Designing a nanobody against a DUF2625 protein

The target is a DUF2625 domain-containing protein from Myxococcota, and the sequence used here may be just one domain of it. The site spans helices, strands and loops, with a patch of aromatic and aliphatic side chains next to a cluster of acidic ones. Every structure and outcome below is computed, and none has been measured.

Target sequence: MPVSREDGQRTLESLQVSTRSPMGALAFHTGGLLVDHGWLRILGGGCDEFPRALDRWNHVGATPRCHHGLLIADDLVGGFFAWFREPRTIHYLAPDTLEWEDLGFGYTDWLRWTFTEAFRTFASDFRWDGWEKEVPRADQALGIYPPLFTEKSHISKRARRAVPIDEVWLLINQFADQLRTE

Starting nanobody: QVQLQESGGGLVQAGSSLRLACAATGSRFRFYDFGWYRQAPGKQRGMVAIINRRGRTDYADSVKGRFTISRDNAKNTVYLQMNSLKPEDTATYYCHAKDLVSPSLNLGDNGYWGQGTQVTVSS

Here is the predicted structure of the unmutated complex.
Amino acid sequence: MPVSREDGQRTLESLQVSTRSPMGALAFHTGGLLVDHGWLRILGGGCDEFPRALDRWNHVGATPRCHHGLLIADDLVGGFFAWFREPRTIHYLAPDTLEWEDLGFGYTDWLRWTFTEAFRTFASDFRWDGWEKEVPRADQALGIYPPLFTEKSHISKRARRAVPIDEVWLLINQFADQLRTE
Amino acid sequence: QVQLQESGGGLVQAGSSLRLACAATGSRFRFYDFGWYRQAPGKQRGMVAIINRRGRTDYADSVKGRFTISRDNAKNTVYLQMNSLKPEDTATYYCHAKDLVSPSLNLGDNGYWGQGTQVTVSS
Repeated sequence: MPVSREDGQRTLESLQVSTRSPMGALAFHTGGLLVDHGWLRILGGGCDEFPRALDRWNHVGATPRCHHGLLIADDLVGGFFAWFREPRTIHYLAPDTLEWEDLGFGYTDWLRWTFTEAFRTFASDFRWDGWEKEVPRADQALGIYPPLFTEKSHISKRARRAVPIDEVWLLINQFADQLRTE
Repeated sequence: QVQLQESGGGLVQAGSSLRLACAATGSRFRFYDFGWYRQAPGKQRGMVAIINRRGRTDYADSVKGRFTISRDNAKNTVYLQMNSLKPEDTATYYCHAKDLVSPSLNLGDNGYWGQGTQVTVSS
């Protein structure tokens, strides 16, 4: 997706990166990427069709949105990808466990992986027939009721409704905190 | 690379039970999807049961209700519990592993097969 030159430059400056890095190049040259029919949203510099920028979504320069590192992508069902500071690898916050899974990728290898059949199979665990017709805007995900972590029923039998992605992030982390204290 | 070693096959009478085990090497067991496949003489290798890394399972129609696939991440082992065995279940059973999350991004052949274990069911 296209990004304005001003938004791409702002994103690079906020992140203090250059276009020589794959993340910097993506943020400067794109508003973000929609992968696999919009299942996966990879953050970039922001644009009208993808109204979240990598730096602003993460609150770069302020209290971070994710204390582990940078949130670099999310999926339709409220899974989140973060580039952790320690270890320096991509982790996935799985919506059915609410646990961060260390995938072992660096950013470049992770980005390549998202274009493979292996990723599509990884993603298919949470899919249902006709999911492509339910893809919301890039700043939304599906709120799922009952939540995936509370029951074992297939997602096709659950209620789904578009919800702002910042609300999904907040709720997922509130539930994760509750599960750890119980 | 992962190496897979099957065990637990043998000769049994119809109606008996067997439990196959597939031991996997390495520290990446939890990221693999596994399956059991079988091949009788003169037949093509066919899926028997699969279990993904999240524990979701699927079965061939011919074994539903009789066979159960499971995984034990602490022991790096996948099992196939086979109950109410029939002569038609006679085959070599193969364990298959697929690494869906590989840091190397070697995308050529990402499936790994064991050497197989023979199951023979006499009537």

Residues are numbered sequentially along each chain, not by an antibody scheme. At the start, the nanobody's CDR2 faces the target's acidic Asp96, Glu101 and Asp125, while CDR3 lies across the target's Leu103, Phe105, Trp113 and Phe122. Each variant makes one mutation in the template, the best design so far, and is compared with it.

The first variant changes Leu100 to Asp in CDR3, and predicted affinity decreases. The leucine rests against the target's Ala118 and Thr121, with its backbone hydrogen-bonded to Trp113. With aspartate, the complex has no reliable predicted pose. A likely reason is the cost of pushing a negative charge into a largely nonpolar spot on an already acidic surface. Leu100 stays.

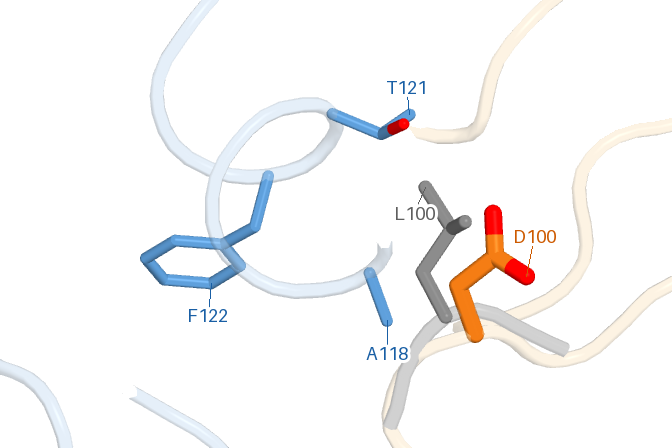
Leu100 to Asp near the target's Ala118, Thr121 and Phe122, with the old side chain in gray, the new one in orange and target residues in blue. Each close-up shows one of several predicted models, with close polar atoms joined by dashes; only those that persist from model to model count as bonds in the text.

Arg56 to Phe, in CDR2, leaves the ranking about where it was. The arginine only grazes the target's Asp125 and His154, and the phenylalanine is just as loosely placed by Asp125 and Lys152. Neither seems close enough for its chemistry to matter, and the template is unchanged.

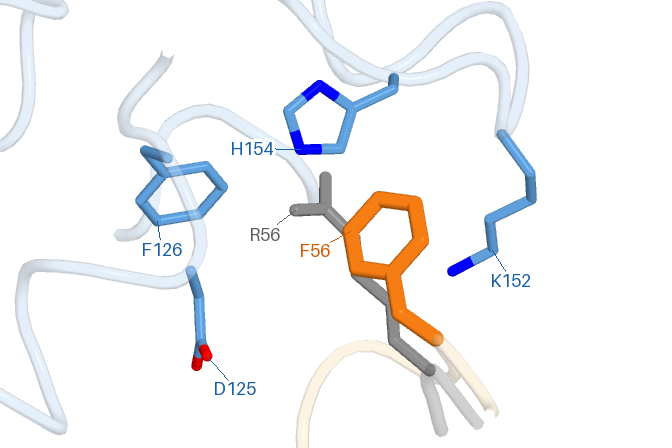
Arg56 to Phe, with the target's Asp125, Phe126, Lys152 and His154.

Changing Asn110 to Phe in CDR3 also comes out level in the prediction. Both side chains merely brush the target's Ala118, so the ring finds little to cover. Elsewhere, the nanobody's Arg54 loses its salt bridge to the target's Asp125 at no evident cost. Asn110 is retained.

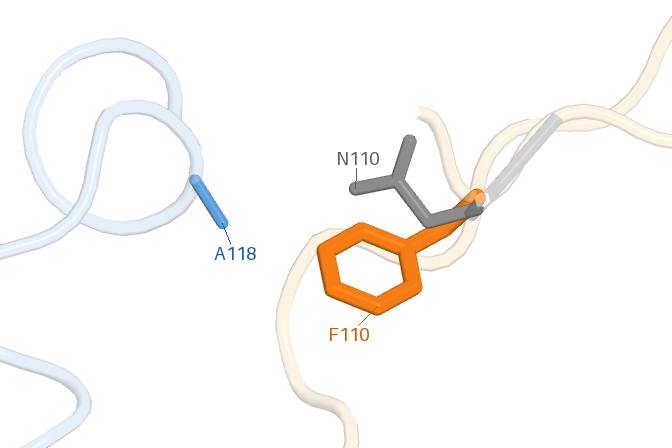
Asn110 to Phe beside the target's Ala118.

With Leu105 to Arg in CDR3, predicted affinity holds steady. The leucine lies against the target's Phe105, Asp109, Arg112 and Trp113, whereas the arginine makes no lasting contact. The nanobody's Pro103 moves onto the target's Phe105, which may offset the loss. The mutation is not adopted.

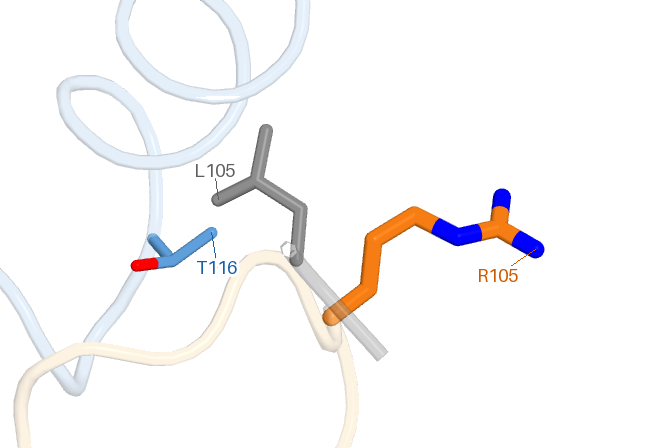
Leu105 to Arg near the target's Thr116, with the old binder laid onto the new pose.

Asn52 to Met, in CDR2, is expected to make little difference. A hydrogen bond to the target's Asp125 gives way to simple packing against the same residue, and the nanobody's Pro103 again meets the target's Phe105. That hydrogen bond appears to be replaceable, but the template keeps its asparagine.

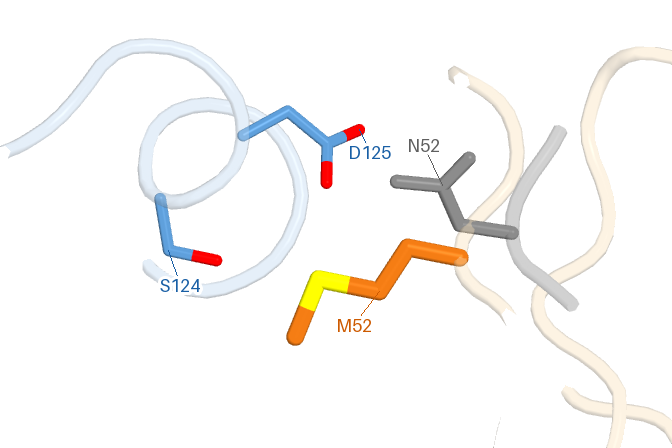
Asn52 to Met, with the target's Ser124 and Asp125.

Next comes Leu105 to Trp, which ties with the template in silico. The larger ring keeps the leucine's contacts with the target's Asp109, Arg112 and Trp113 and trades Phe105 for Thr116. The nanobody's Phe31 also reaches the target's Glu101. Since leucine, arginine and tryptophan all fare alike, this position seems tolerant, and Leu105 remains.

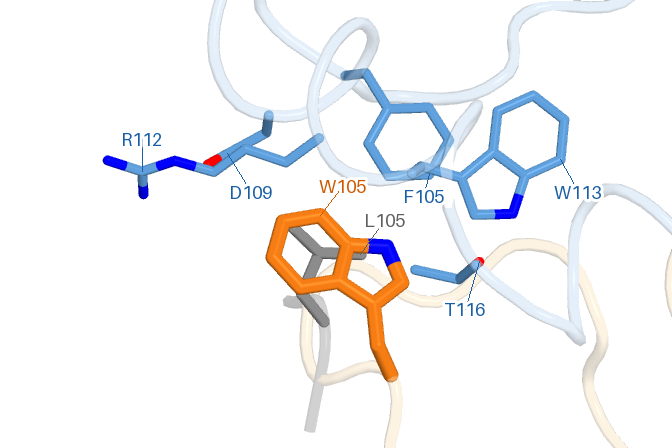
Leu105 to Trp among the target's Phe105, Asp109, Arg112, Trp113 and Thr116, with the old binder laid onto the new pose.

When Val101 is changed to Leu in CDR3, predicted affinity increases. The valine touches the target's Leu103, Phe105 and Phe122. Leucine keeps the first two and contacts Trp113 instead of Phe122, while the nanobody's Phe31 settles against the target's Glu101. One extra carbon, with the branch farther from the backbone, probably fits this hydrophobic pocket more closely. This variant becomes the template.

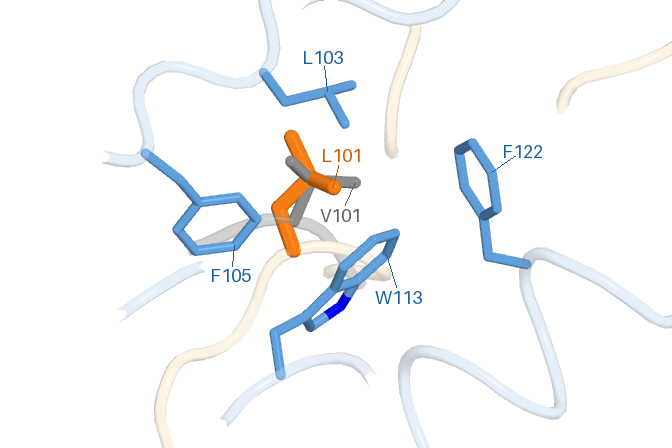
Val101 to Leu, with the target's Leu103, Phe105, Trp113 and Phe122.

Arg54 to Tyr, in CDR2, ranks lower. The arginine forms salt bridges with the target's Asp96, Glu101 and Asp125 and also lies against Phe126. Tyrosine still packs against Asp96 and Phe126 but has no charge to offer the acids, which is the likely problem. The nanobody's Asn52 also loses its hydrogen bond to the target's Asp125. New hydrogen bonds from the nanobody's Arg28 to the backbone of the target's Asp102 and Leu103 do not make up the difference, so Arg54 stays.

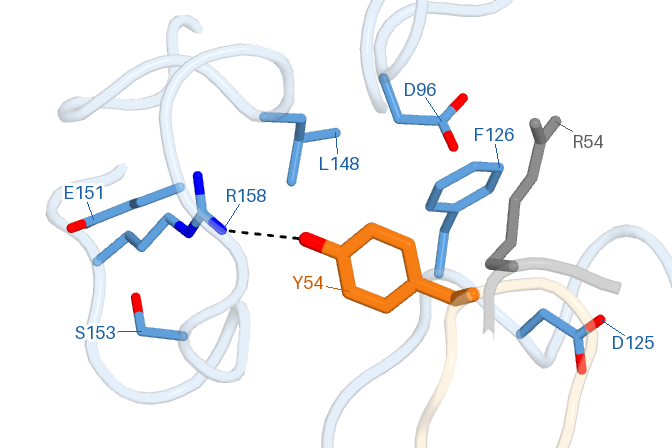
Arg54 to Tyr, with target residues including Asp96, Asp125 and Phe126.

In CDR1, Arg30 to Tyr comes out ahead in the prediction. The arginine makes only a glancing contact with the target's Glu101, and the tyrosine has no consistent partner in this model, so the contacts do not explain the gain. Tyr30 is carried forward.

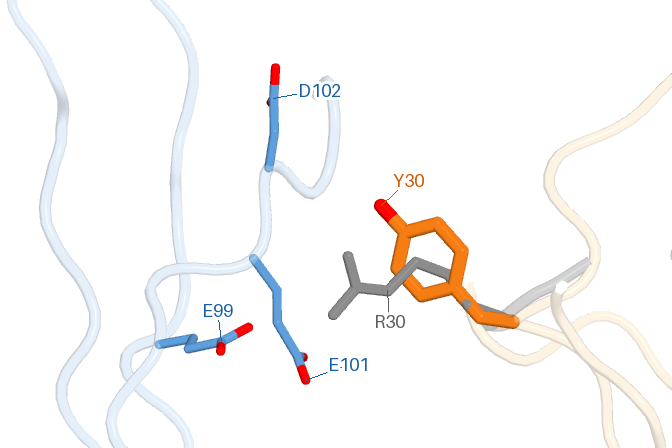
Arg30 to Tyr near the target's Glu99, Glu101 and Asp102.

Pro103 to Val, in CDR3, outperforms the template in silico. The proline hovers at the edge of the target's Arg112 and Thr116, whereas valine sits against Phe105, Asp109, Arg112 and Trp113. That is the patch the nanobody's Leu105 occupied at the start, and Leu105 now gains a contact with the target's Phe115. Removing proline's backbone constraint may let the loop place a nonpolar side chain on the aromatic rings. Val103 joins Tyr30 and Leu101 in the template.

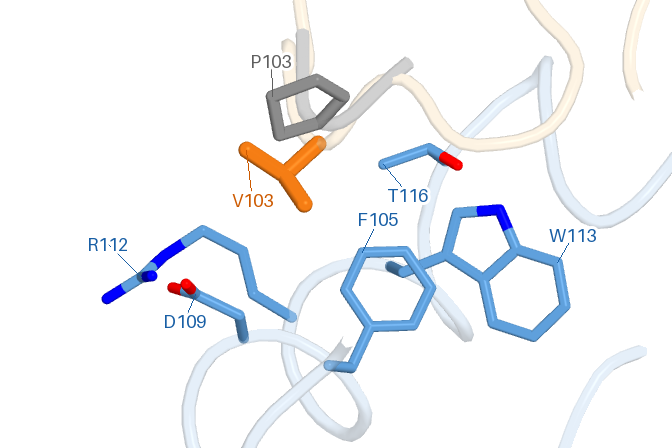
Pro103 to Val, with the target's Phe105, Asp109, Arg112, Trp113 and Thr116.

Changing Arg53 to Ser in CDR2 makes predicted affinity decrease sharply. In the current template, this arginine pairs with the target's Glu101 and Asp125 and leans on Phe122. Serine, short and uncharged, holds on to none of them. The nanobody's Arg56 takes over a salt bridge to the target's Asp125, but Arg54 loses its own, and the nanobody's Arg28 and Leu107 give up contacts too. Arg53 appears to steady much of the interface, and it is kept.

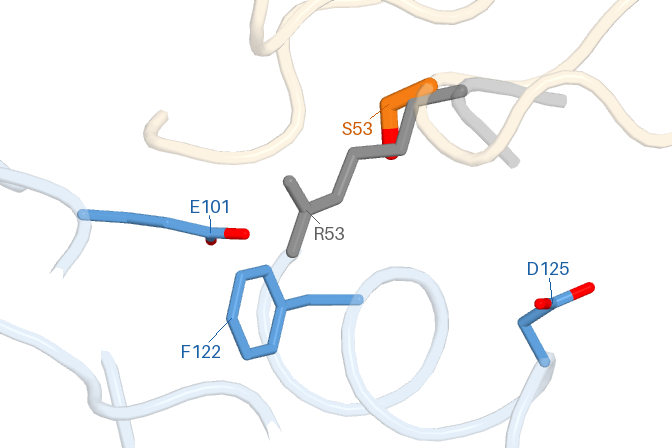
Arg53 to Ser, with the target's Glu101, Phe122 and Asp125.

Arg54 to Asn comes out behind in the prediction. Asparagine touches only the target's Phe126, and the arginine's salt bridges are gone. The nanobody's Tyr30, which hydrogen-bonds to the target's Glu101 in the current template, shifts toward Tyr92, Ala94 and Asp96. The nanobody's Asn52 loses its hydrogen bond to the target's Asp125, and Arg53 its salt bridge to Glu101. Polarity without charge or reach seems insufficient, and the template stands.

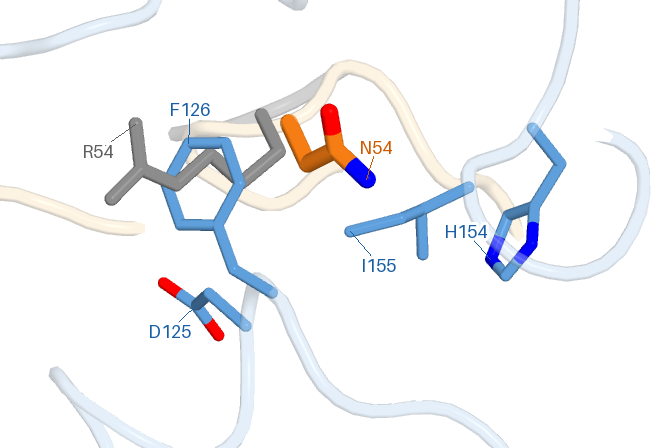
Arg54 to Asn near the target's Asp125, Phe126, His154 and Ile155, with the old binder laid onto the new pose.

Leu101 to Val restores the starting residue, now alongside Tyr30 and Val103, and ranks far lower. The side chain again contacts the target's Phe122 instead of Trp113. The nanobody's Arg28 loses its hydrogen bonds to the backbone of the target's Asp102 and Leu103, and the nanobody's Val103 slips off the target's Arg112. The fit of Leu101 may therefore help position its neighbors, and it remains in place.

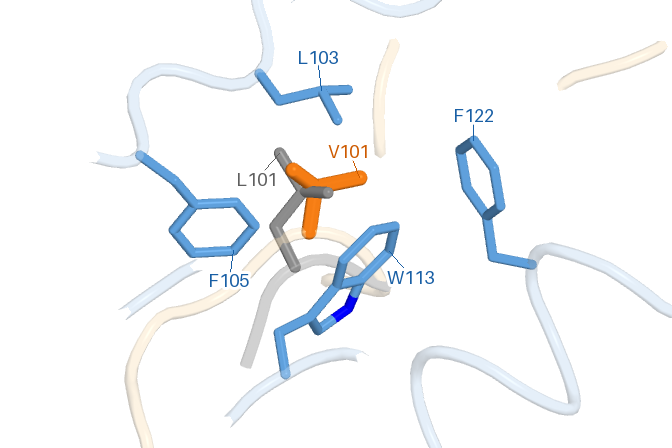
Leu101 to Val, with the target's Leu103, Phe105, Trp113 and Phe122.

The variant with Arg54 to Val underperforms by a wide margin in silico. Valine packs against the target's Asp125 and Phe126 but cannot form salt bridges. As with asparagine, the nanobody's Tyr30 leaves the target's Glu101 for Asp96, and Arg53 also parts from Glu101. The nanobody's Val103 loses touch with the target's Asp109 as well. Aromatic, polar and aliphatic replacements have all ranked lower, pointing to a need for the long, positive side chain of Arg54, which stays.

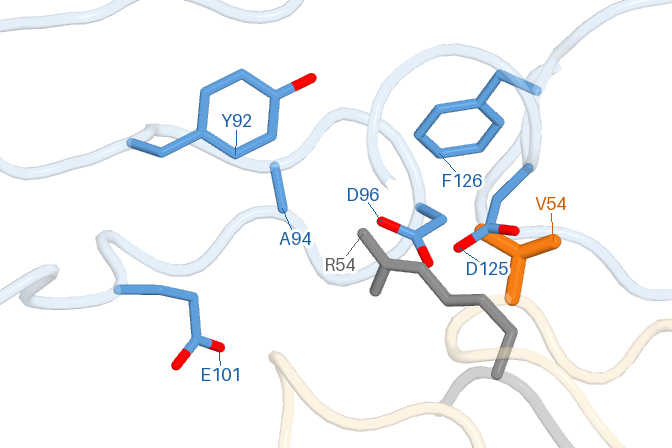
Arg54 to Val, with the target's Tyr92, Ala94, Asp96, Glu101, Asp125 and Phe126.

Ser102 to Phe, in CDR3, is expected to hurt considerably. Serine and phenylalanine both just skim the target's Trp113, Thr116 and Ala118, so the visible changes lie farther along the loop. The nanobody's Leu105 lifts off the target's Phe115 and Thr116, and its Leu107 leaves the target's Glu117. The bulky ring may distort CDR3 without gaining any packing of its own. Ser102 is retained.

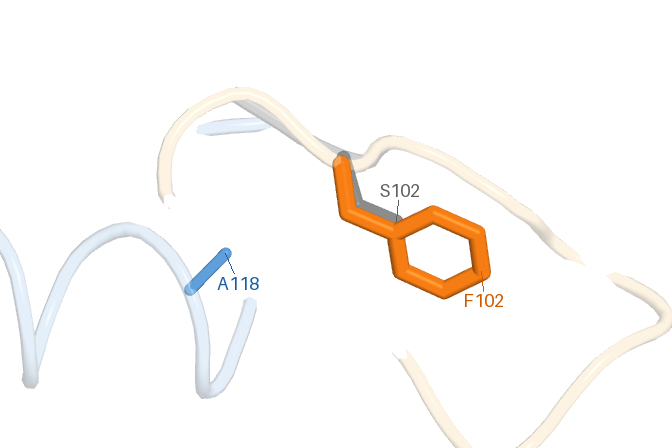
Ser102 to Phe beside the target's Ala118.

Tyr30 to His, in CDR1, performs about as well as the template in silico. Tyrosine packs against the target's Glu101 and hydrogen-bonds to it, while histidine hardly reaches it. This suggests that the hydrogen bond is not the main reason tyrosine ranked above arginine. The template keeps Tyr30.

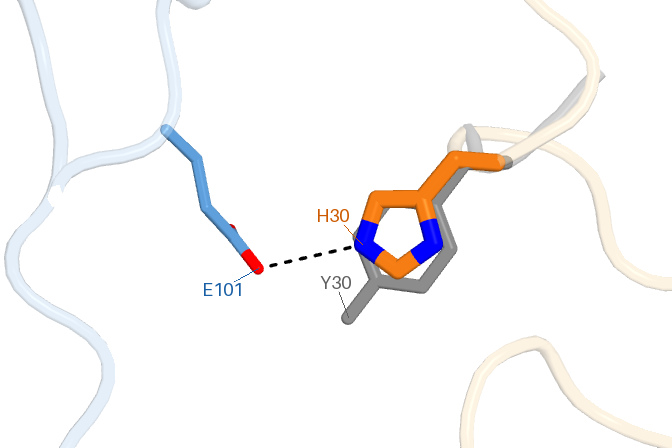
Tyr30 to His next to the target's Glu101.

With Leu101 to Tyr, predicted affinity decreases steeply. Leucine nestles among the target's Leu103, Phe105 and Trp113, but with tyrosine no dependable pose emerges. There are no new contacts to inspect, though a rigid ring with a polar tip is plausibly too much for a pocket that valine underfills. Leu101 stays.

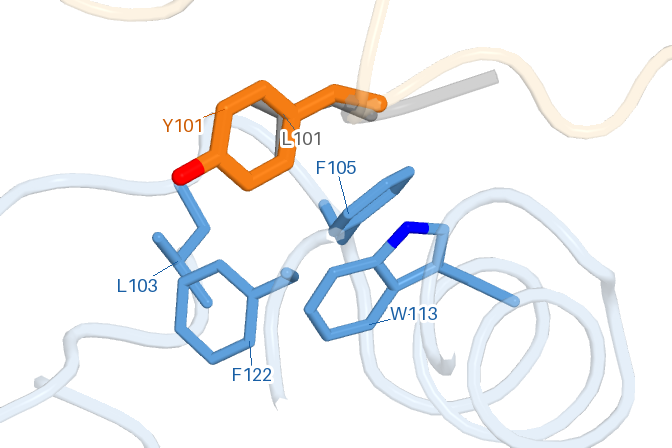
Leu101 to Tyr, with the target's Leu103, Phe105, Trp113 and Phe122.

The best design overall combines Arg30 to Tyr, Val101 to Leu and Pro103 to Val. It ranks far higher than the starting nanobody, and its interface is predicted with confidence.

Final nanobody: QVQLQESGGGLVQAGSSLRLACAATGSRFYFYDFGWYRQAPGKQRGMVAIINRRGRTDYADSVKGRFTISRDNAKNTVYLQMNSLKPEDTATYYCHAKDLLSVSLNLGDNGYWGQGTQVTVSS

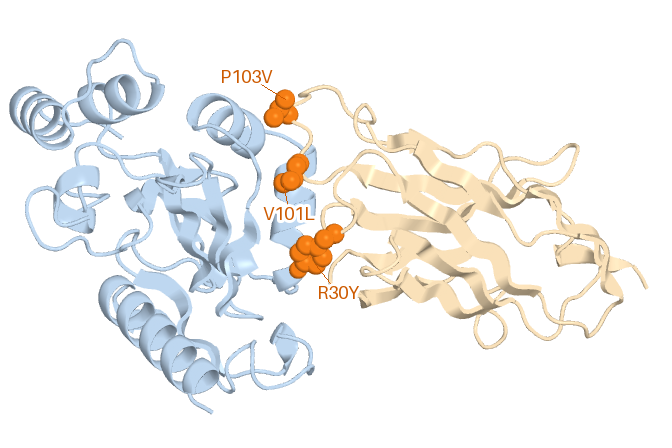
The whole final complex, with the target in pale blue, the nanobody in pale orange and the side chains that differ from the start as orange spheres.

The predictions favor a binder that brings positive charge to the target's acidic cluster and well-sized aliphatic side chains to its hydrophobic patch. In CDR2, that means arginines at 53 and 54, reaching the target's Asp96, Glu101 and Asp125 while lying against Phe122 and Phe126. In CDR3, it means leucine at 101 among the target's Leu103, Phe105 and Trp113, valine at 103 over Phe105 and Trp113, and leucine at 100 beside Thr121. Tyrosine or histidine suits nanobody position 30, while positions 52, 56, 105 and 110 tolerate the substitutions tried without gaining from them. The changes to avoid, going by the predictions, are a neutral residue at 53 or 54, a negative charge at 100, a smaller or aromatic side chain at 101, and a bulky ring in place of the small serine at 102.